# Tuning a minibinder against an Arthrobacter isochorismatase family protein

The target was an isochorismatase family protein from an unclassified Arthrobacter, possibly a single domain of it.

Target sequence: MRGEHRGPADALAGHRPSHRFRPPRFDHAFFPLHPNNPGSAFKDIITGTPDLLVRKNVNSSFHGTPDLHAWLQENDIRELVVCGITTNHCCETTARVGGNLGYRVYFPLDATHTFDRTDPDGQNIPAAVLSRISGVNLHEEFATVVTTSDLLERSTQIPAR

Starting minibinder: MRRRRFEFRVRRDPDNPNAFYIDVYDLDDDGDEYPIRVFYGDDNPVIFDDDDDNLVVILAFPRRRR

Structure prediction before any mutation:
Amino acid sequence: MRGEHRGPADALAGHRPSHRFRPPRFDHAFFPLHPNNPGSAFKDIITGTPDLLVRKNVNSSFHGTPDLHAWLQENDIRELVVCGITTNHCCETTARVGGNLGYRVYFPLDATHTFDRTDPDGQNIPAAVLSRISGVNLHEEFATVVTTSDLLERSTQIPAR
Amino acid sequence: MRRRRFEFRVRRDPDNPNAFYIDVYDLDDDGDEYPIRVFYGDDNPVIFDDDDDNLVVILAFPRRRR
Repeated sequence: MRGEHRGPADALAGHRPSHRFRPPRFDHAFFPLHPNNPGSAFKDIITGTPDLLVRKNVNSSFHGTPDLHAWLQENDIRELVVCGITTNHCCETTARVGGNLGYRVYFPLDATHTFDRTDPDGQNIPAAVLSRISGVNLHEEFATVVTTSDLLERSTQIPAR
Repeated sequence: MRRRRFEFRVRRDPDNPNAFYIDVYDLDDDGDEYPIRVFYGDDNPVIFDDDDDNLVVILAFPRRRR
């Protein structure tokens, strides 16, 4: 666990009353009601890596709690990488909103995942098609579509802090 | 369509200390795994978005912070 090298896990556990690190549905939300999954262990892993935990009930991470936009501005952050699941819903929506808010958003398609979906006529649309189209919709309009290899090269090429 | 249930496990990339994987298990499809590789440095804030049907990970690139 990479984030565990910094006592953030312990600090995040200490911040639960302050509402900044309270995961809204962590009690098995990611482990959908798995009764034997130690939710606290997963929370420790998650809180060990994140500097902010956002709760939302819509697709945009910017429309959750705490206020992600305000937090990013407070920390003078203008560049974001959006990863996760699903490519064409929460990831794409968050990238679109981030782009509209003026962030430079990088969208590594290979660090996202989605699933087949049925269109309104009942036809199956493969996940790969949905993923590709999400990239098309985002690229150079809301985000810069890249690969994880591109991001790795960017990380190694960025000057020391 | 239907809500999917996932389990997420974070693990370090053994070949790159600035990266981690999120292993995603689809609990509704026999636990199929979808590894997502994410980059992280000590100076790159990591934001998680916690919801029932998704996980969004946002990496922030701050401008020269101390």

All structures and binding effects described here were computed, not measured.

## 1. Positions 8, 49 and 57

The first variant changed the binder's phenylalanine 8 to valine, aspartate 49 to glutamine and valine 57 to methionine. Phe8 had grazed the target's Phe42 and Ile85. Asp49 had formed a salt bridge with target Lys56 and a hydrogen bond with Ser61, while Val57 had paired its backbone with target Cys83.

The substitutions were predicted to destabilize the complex, so the starting design remained the parent, the best so far. No reliable binding mode emerged. Neutral glutamine cannot form the salt bridge, which was one possible cause.

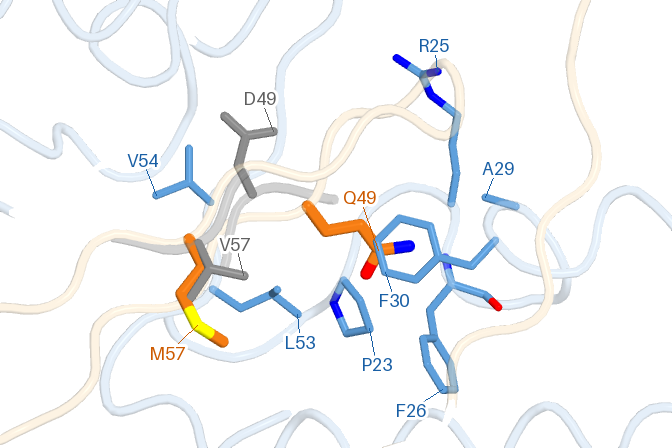
Aspartate 49 to glutamine and valine 57 to methionine, overlaid on the parent's pose near target Phe30, Leu53 and Val54, with old side chains gray, new ones orange and target residues blue. These views use one predicted model apiece and draw its polar contacts as dashes; only those that persist from model to model count as bonds in the text.

## 2. Positions 12, 40 and 61

Next, arginine 12 went to lysine, tyrosine 40 to tryptophan and phenylalanine 61 to tyrosine. Only Phe61 had engaged the target consistently, lying against Glu79 and Val81 with a backbone hydrogen bond to Glu79.

This variant was predicted to bind about as well as the parent, which stayed. With the binder repositioned, Tyr61 kept those contacts and added target Ile158, while Lys12 brushed target Ala41. All three substitutions preserved their chemical class, perhaps explaining the tolerance.

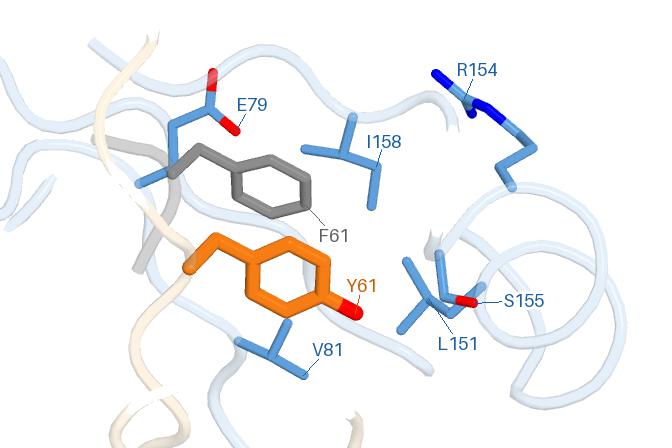
Phenylalanine 61 to tyrosine, beside target Glu79, Val81 and Ile158.

## 3. Positions 24, 27 and 61

This variant took valine 24 to phenylalanine, leucine 27 to tryptophan and phenylalanine 61 to isoleucine. Val24 had rested on target Ile85 and Phe61 on Glu79 and Val81, while Leu27 had no regular partner.

Predicted binding was on par with the parent, and nothing was retained. Phe24 additionally reached target His113 and Ile61 reached Tyr106, but the binder moved and lost touch with target Gly84 and Thr148. Gains and losses may have cancelled, and position 61 seemed not to need a ring.

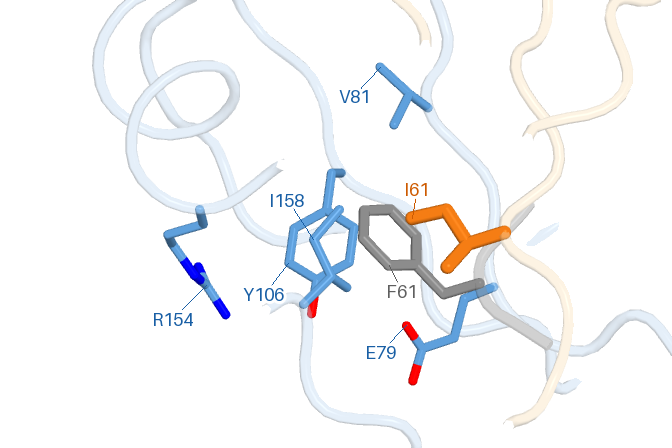
Phenylalanine 61 to isoleucine, beside target Glu79, Val81 and Tyr106.

## 4. Positions 6 and 59

Here phenylalanine 6 became leucine and leucine 59 became arginine. Phe6 had leaned on target Phe115, and Leu59 had met target Val81 through both side chain and backbone.

The prediction showed no real change from the parent, which was kept. In an altered pose, Leu6 only skimmed Phe115, and binder Arg63 lost its salt bridge to target Asp76. Arg59 preserved both Val81 interactions, probably because its aliphatic stem could stand in for leucine.

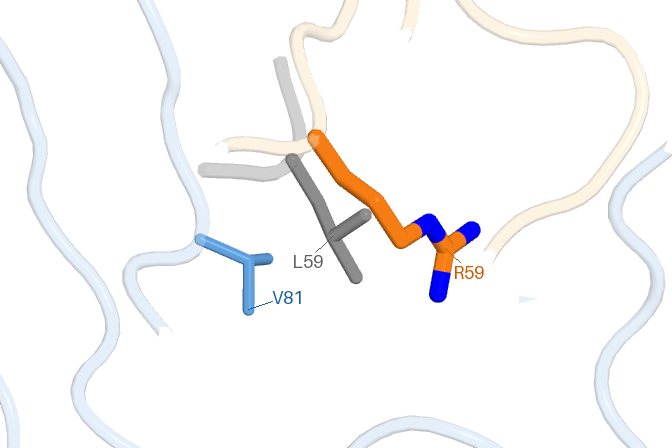
Leucine 59 to arginine, next to target Val81.

## 5. Positions 42, 46 and 47

The substitutions were aspartate 42 to glutamate, valine 46 to aspartate and isoleucine 47 to arginine. Asp42 had no lasting target contact, and Val46 had hydrogen-bonded through its backbone to target Asp51. Ile47 had nestled against target Leu52, Leu68 and Trp71.

The predicted advantage went to the parent, and the variant could not be placed with confidence. Arginine would bring charge into a hydrophobic patch, and Asp46 would put an acid near target Asp51. Either could have hurt.

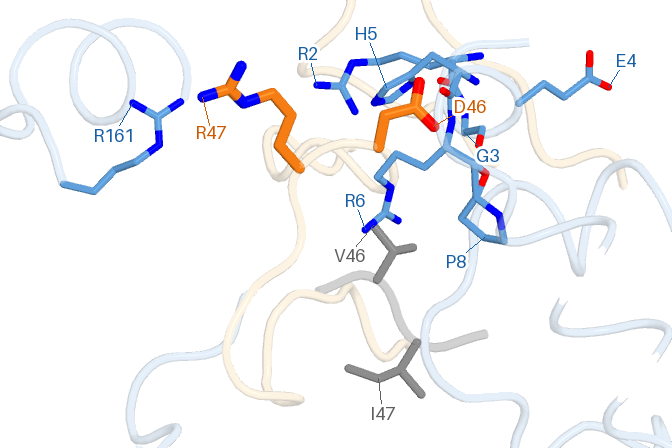
Isoleucine 47 to arginine and valine 46 to aspartate, overlaid on the parent's pose, with target Arg2, Glu4 and Arg6 drawn.

## 6. Positions 26, 41 and 51

This time aspartate 26 went to glutamate, glycine 41 to isoleucine and aspartate 51 to methionine. Only the binder's Asp51 had a steady partner, forming a salt bridge with target Lys56.

The expected effect on affinity was detrimental, and the variant was dropped. Its docking was uncertain. Methionine removed a charge complementary to Lys56, though replacing a flexible loop glycine with a branched residue might also have strained the binder.

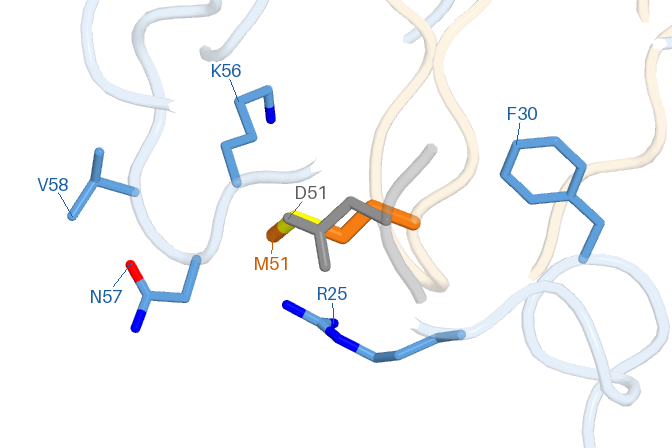
Aspartate 51 to methionine, overlaid on the parent's pose near target Lys56, Asn57 and Val58.

## 7. Positions 8, 39 and 56

The next variant changed phenylalanine 8 to asparagine, phenylalanine 39 to tyrosine and valine 56 to leucine. Phe8 had lightly touched target Phe42 and Ile85. Phe39 had covered target Thr148, Leu151 and Leu152, and Val56 had sat against target Cys90.

These changes were predicted to destabilize the complex and were discarded. No dependable pose was found. Added polarity near hydrophobic target residues, or extra bulk beside Cys90, may have been responsible.

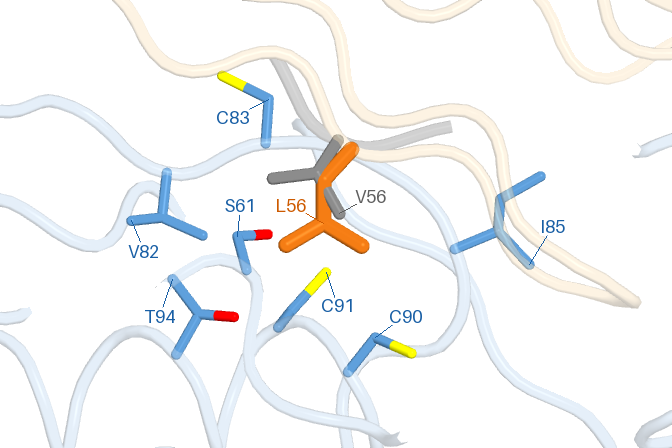
Valine 56 to leucine, near target Ile85, Cys90 and Thr94.

## 8. Positions 39, 45 and 61

Here phenylalanine 39 became proline, proline 45 became leucine and phenylalanine 61 became arginine. Phe39 had contacted the target's helical Thr148, Leu151 and Leu152. Pro45 had touched target Asp51 and Trp71, and Phe61 had lain along Glu79 and Val81.

The variant was predicted to be a stronger binder and became the new parent, carrying all three substitutions forward. Pro39 held the same helical contacts, and as the binder resettled, its Ala19 joined in at Leu152. Leu45 kept proline's partners and added target Ile77, while Arg61 retained only the backbone bond to Glu79. Broader hydrophobic coverage plausibly helped, but no single substitution could be credited.

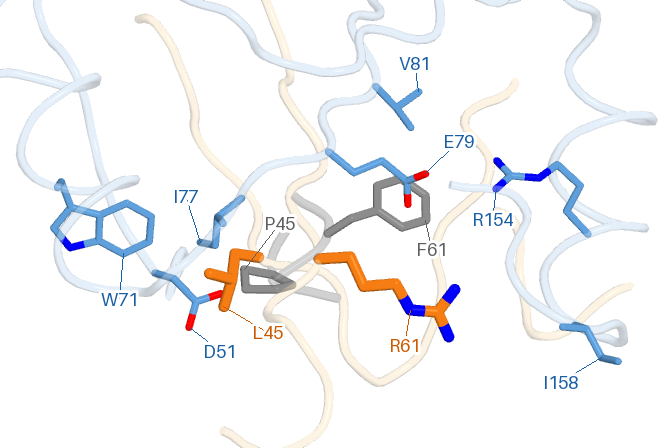
Phenylalanine 61 to arginine and proline 45 to leucine, with target Trp71, Ile77 and Glu79.

## 9. Positions 52 and 59

On this parent, aspartate 52 went to isoleucine and leucine 59 to tyrosine. Asp52, in a loop, had no consistent target contact, while Leu59 had paired with and leaned on target Val81.

Binding was predicted to be looser, so the parent stood. Tyr59 maintained the Val81 contacts, but the binder moved, and its Ile47 and Phe48 lost their hold on target Leu52. That disruption probably mattered, although the contacts did not reveal which substitution caused it.

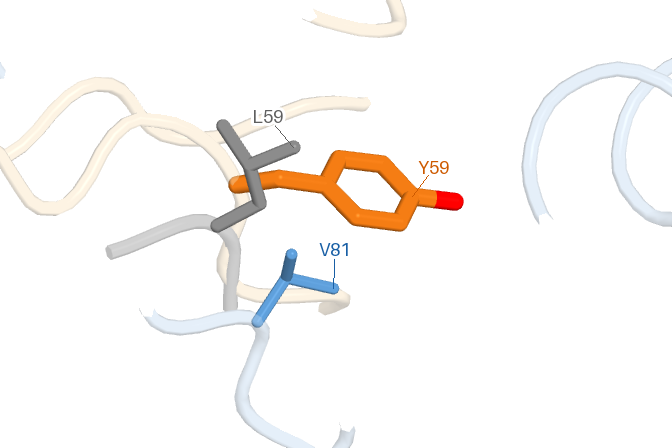
Leucine 59 to tyrosine, next to target Val81.

## 10. Positions 46 and 48

This variant changed valine 46 to threonine and phenylalanine 48 to leucine. Val46 had hydrogen-bonded to target Asp51. Phe48 had touched target Ile46 and paired its backbone with Leu52 and Val54.

No real change from the parent was predicted, and neither substitution was adopted. After some repositioning, Thr46 added a backbone bond to target Leu52, Leu48 met target Pro50, and binder Val10 took over the Ile46 contact. Threonine's valine-like branching and leucine's hydrophobicity likely let the strand pairing survive.

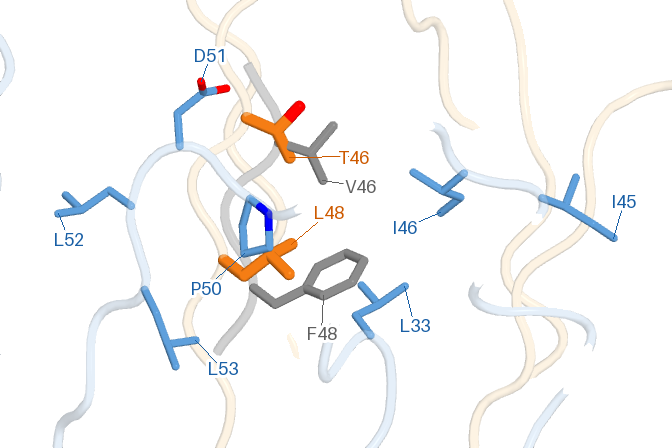
Phenylalanine 48 to leucine and valine 46 to threonine, near target Ile46, Pro50, Asp51 and Leu52.

## 11. Positions 7, 48 and 49

Next came glutamate 7 to asparagine, phenylalanine 48 to tyrosine and aspartate 49 to proline. Glu7 had just reached target Phe31. Phe48 had supplied backbone bonds to target Leu52 and Val54, and Asp49 the salt bridge to Lys56.

The prediction favored the parent, which was retained. In the rearranged complex, Asn7 brushed target Leu33, Tyr48 met Phe31 but lost its backbone bonds, and Pro49 had no stable partner. Proline lacks both a charge and an amide hydrogen, so it may have undone the salt bridge and disturbed the strand together.

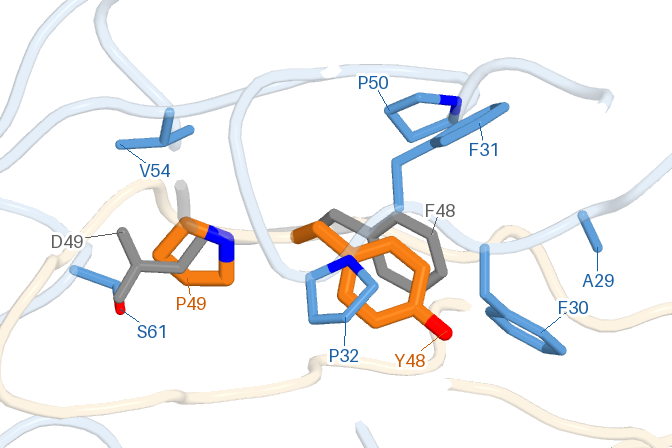
Phenylalanine 48 to tyrosine and aspartate 49 to proline, near target Phe31, Pro50 and Val54.

## 12. Positions 11, 39 and 52

Here arginine 11 became isoleucine, proline 39 became alanine and aspartate 52 became glutamate. Only Pro39 had regularly touched the target, at Thr148, Leu151 and Leu152.

The predicted effect on affinity was unfavorable, leaving the parent in place. Ala39 reached only Leu152, and with the binder displaced, its Arg4 left target Phe115. Alanine may have been too small to cover the helical patch.

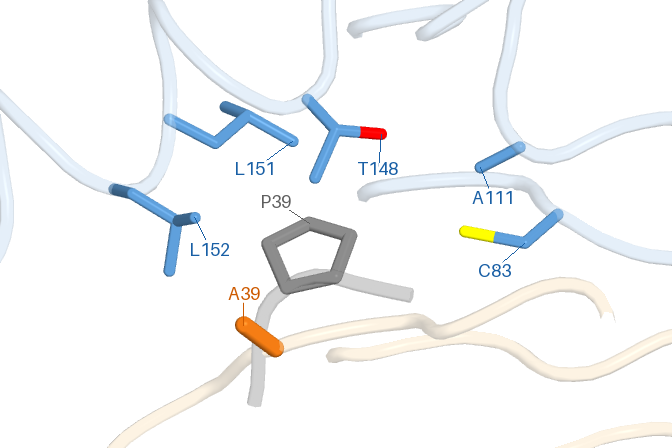
Proline 39 to alanine, facing target Thr148, Leu151 and Leu152.

## 13. Positions 25, 52 and 57

The substitutions were tyrosine 25 to asparagine, aspartate 52 to phenylalanine and valine 57 to phenylalanine. The first two residues had no persistent target contacts, while Val57 had paired its backbone with target Cys83.

The modelled complex was less stable, and the variant was set aside. Phe52 found target Asn57 and Val58, and Phe57 pressed against Cys83. However, the binder slid: its Asn44 replaced Leu45 at target Trp71, Val38 lost Cys83, and Ile47 lost target Leu52. The new aromatic contacts apparently did not make up for the established ones.

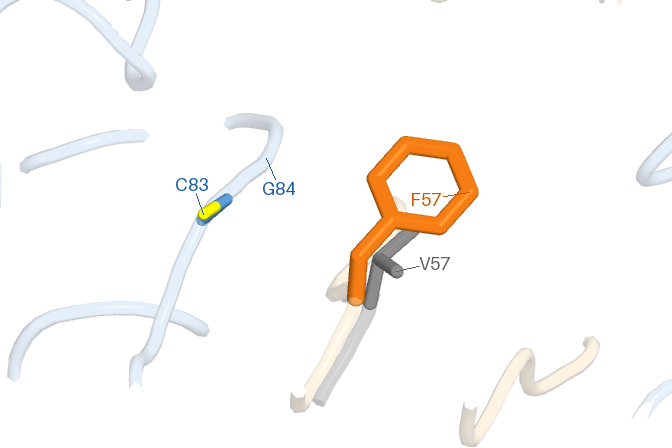
Valine 57 to phenylalanine, beside target Cys83 and Gly84.

## 14. Positions 50 and 59

This variant took aspartate 50 to proline and leucine 59 to valine. Asp50 had made only glancing contacts with target His28 and the stretch from Leu53 to Lys56. Leu59 had engaged target Val81 with both backbone and side chain.

The variant was predicted to be a far stronger binder, and both substitutions passed into the new parent. Pro50 settled against target Leu53, Val59 kept just the backbone bond to Val81, and the adjusted pose brought binder Leu45 to target Asn75. Proline may have offered a rigid, nonpolar partner for Leu53, while branched valine generally suits strands. Their separate contributions were unresolved.

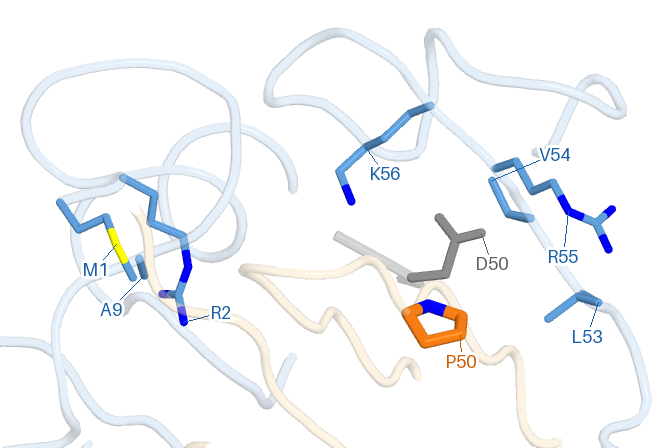
Aspartate 50 to proline, alongside target Leu53, Val54, Arg55 and Lys56.

## 15. Positions 6, 29 and 55

Next, phenylalanine 6 went to glutamine, aspartate 29 to asparagine and leucine 55 to arginine. Phe6 had bridged target Ile85 and Phe115, Leu55 had paired its backbone with Ile85, and Asp29 had no fixed partner.

Predicted binding was much looser, with no credible pose, so the parent stayed. Two hydrophobic residues near Ile85 had become polar or charged, a likely mismatch. Leucine had been tolerated at position 6 earlier, consistent with a preference for nonpolar character there.

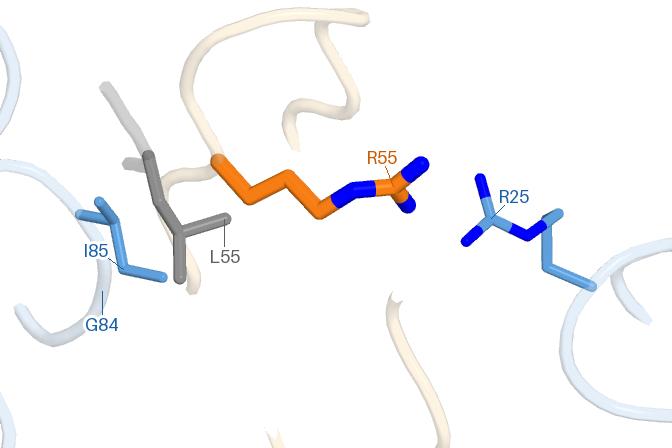
Leucine 55 to arginine, near target Arg25, Gly84 and Ile85.

## 16. Positions 26, 47 and 48

Here aspartate 26 became tyrosine, isoleucine 47 became phenylalanine and phenylalanine 48 became serine. Asp26 had not steadily engaged the target. Ile47 had fitted against target Leu52, Leu68 and Trp71, while Phe48 had covered target Pro50 and paired with Leu52 and Val54.

The prediction was a large regression from the parent, and the variant was rejected. Its placement was unreliable. A ring at 47 may have been too bulky, and serine at 48 gave up the hydrophobic surface that leucine had preserved.

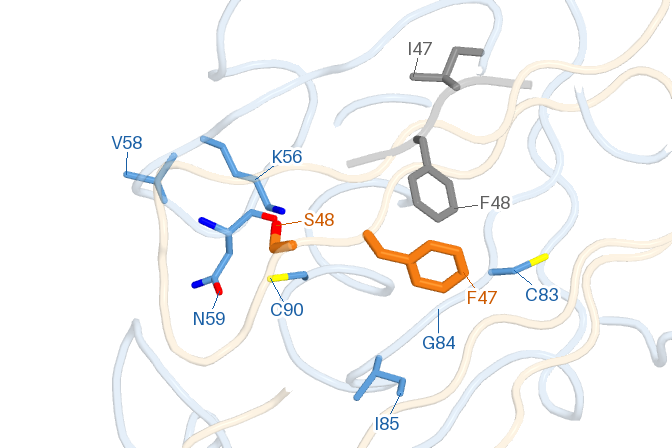
Phenylalanine 48 to serine and isoleucine 47 to phenylalanine, overlaid on the parent's pose, with target Lys56, Cys83 and Ile85 drawn.

## 17. Positions 39, 47 and 57

This variant changed proline 39 to threonine, isoleucine 47 to valine and valine 57 to glutamate. Pro39 had met target Thr148, Leu151 and Leu152, and Ile47 had met Leu52, Leu68 and Trp71. Val57 had been backbone-paired with target Cys83.

The parent held a large predicted advantage and was kept, as the variant yielded no trustworthy complex. Threonine added polarity by the target's leucines, valine shortened a hydrophobic contact, and glutamate placed charge in a pairing strand. Any of these could have contributed.

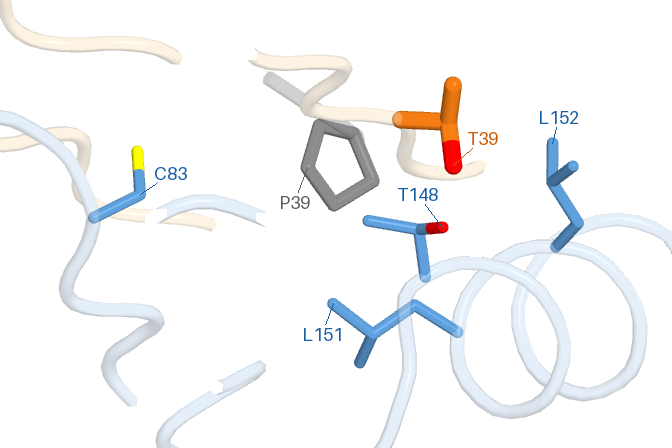
Proline 39 to threonine, facing target Thr148, Leu151 and Leu152.

## What the predictions favored

The best design was variant 14, with a confidently modelled interface and far stronger predicted binding than the start. It combined phenylalanine 39 to proline, proline 45 to leucine, aspartate 50 to proline, leucine 59 to valine and phenylalanine 61 to arginine.

Final sequence: MRRRRFEFRVRRDPDNPNAFYIDVYDLDDDGDEYPIRVPYGDDNLVIFDPDDDNLVVIVARPRRRR

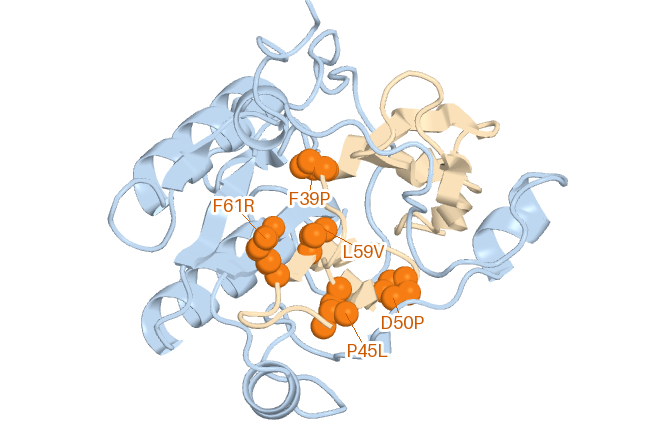
The final complex, with the target pale blue, the binder pale orange and side chains that differ from the start as orange spheres.

The predictions favored a binder that paired two strands with the target. Binder residues 46 and 48 bonded to the target's Asp51, Leu52 and Val54, while 55, 57, 59 and 61 bonded to Ile85, Cys83, Val81 and Glu79. Positions 59 and 61 accepted varied side chains, probably because their backbones did much of the work.

Around these strands, the preferred side chains were mostly nonpolar: Leu45 and Ile47 at target Trp71, phenylalanine or leucine at 48, Pro50 at target Leu53, Pro39 on the target's Leu151 and Leu152, and Phe6 by target Ile85 and Phe115. Acidic Asp49 complemented target Lys56.

The predictions argued against replacing Ile47, Asp49 or Val57, against polar residues at 6, 39, 48 and 55, and against trading strand pairing for bulky new contacts. Every variant that changed binder Asp52 also fared worse, for reasons its contacts did not explain. Since substitutions always came in groups, each of these preferences remained an inference.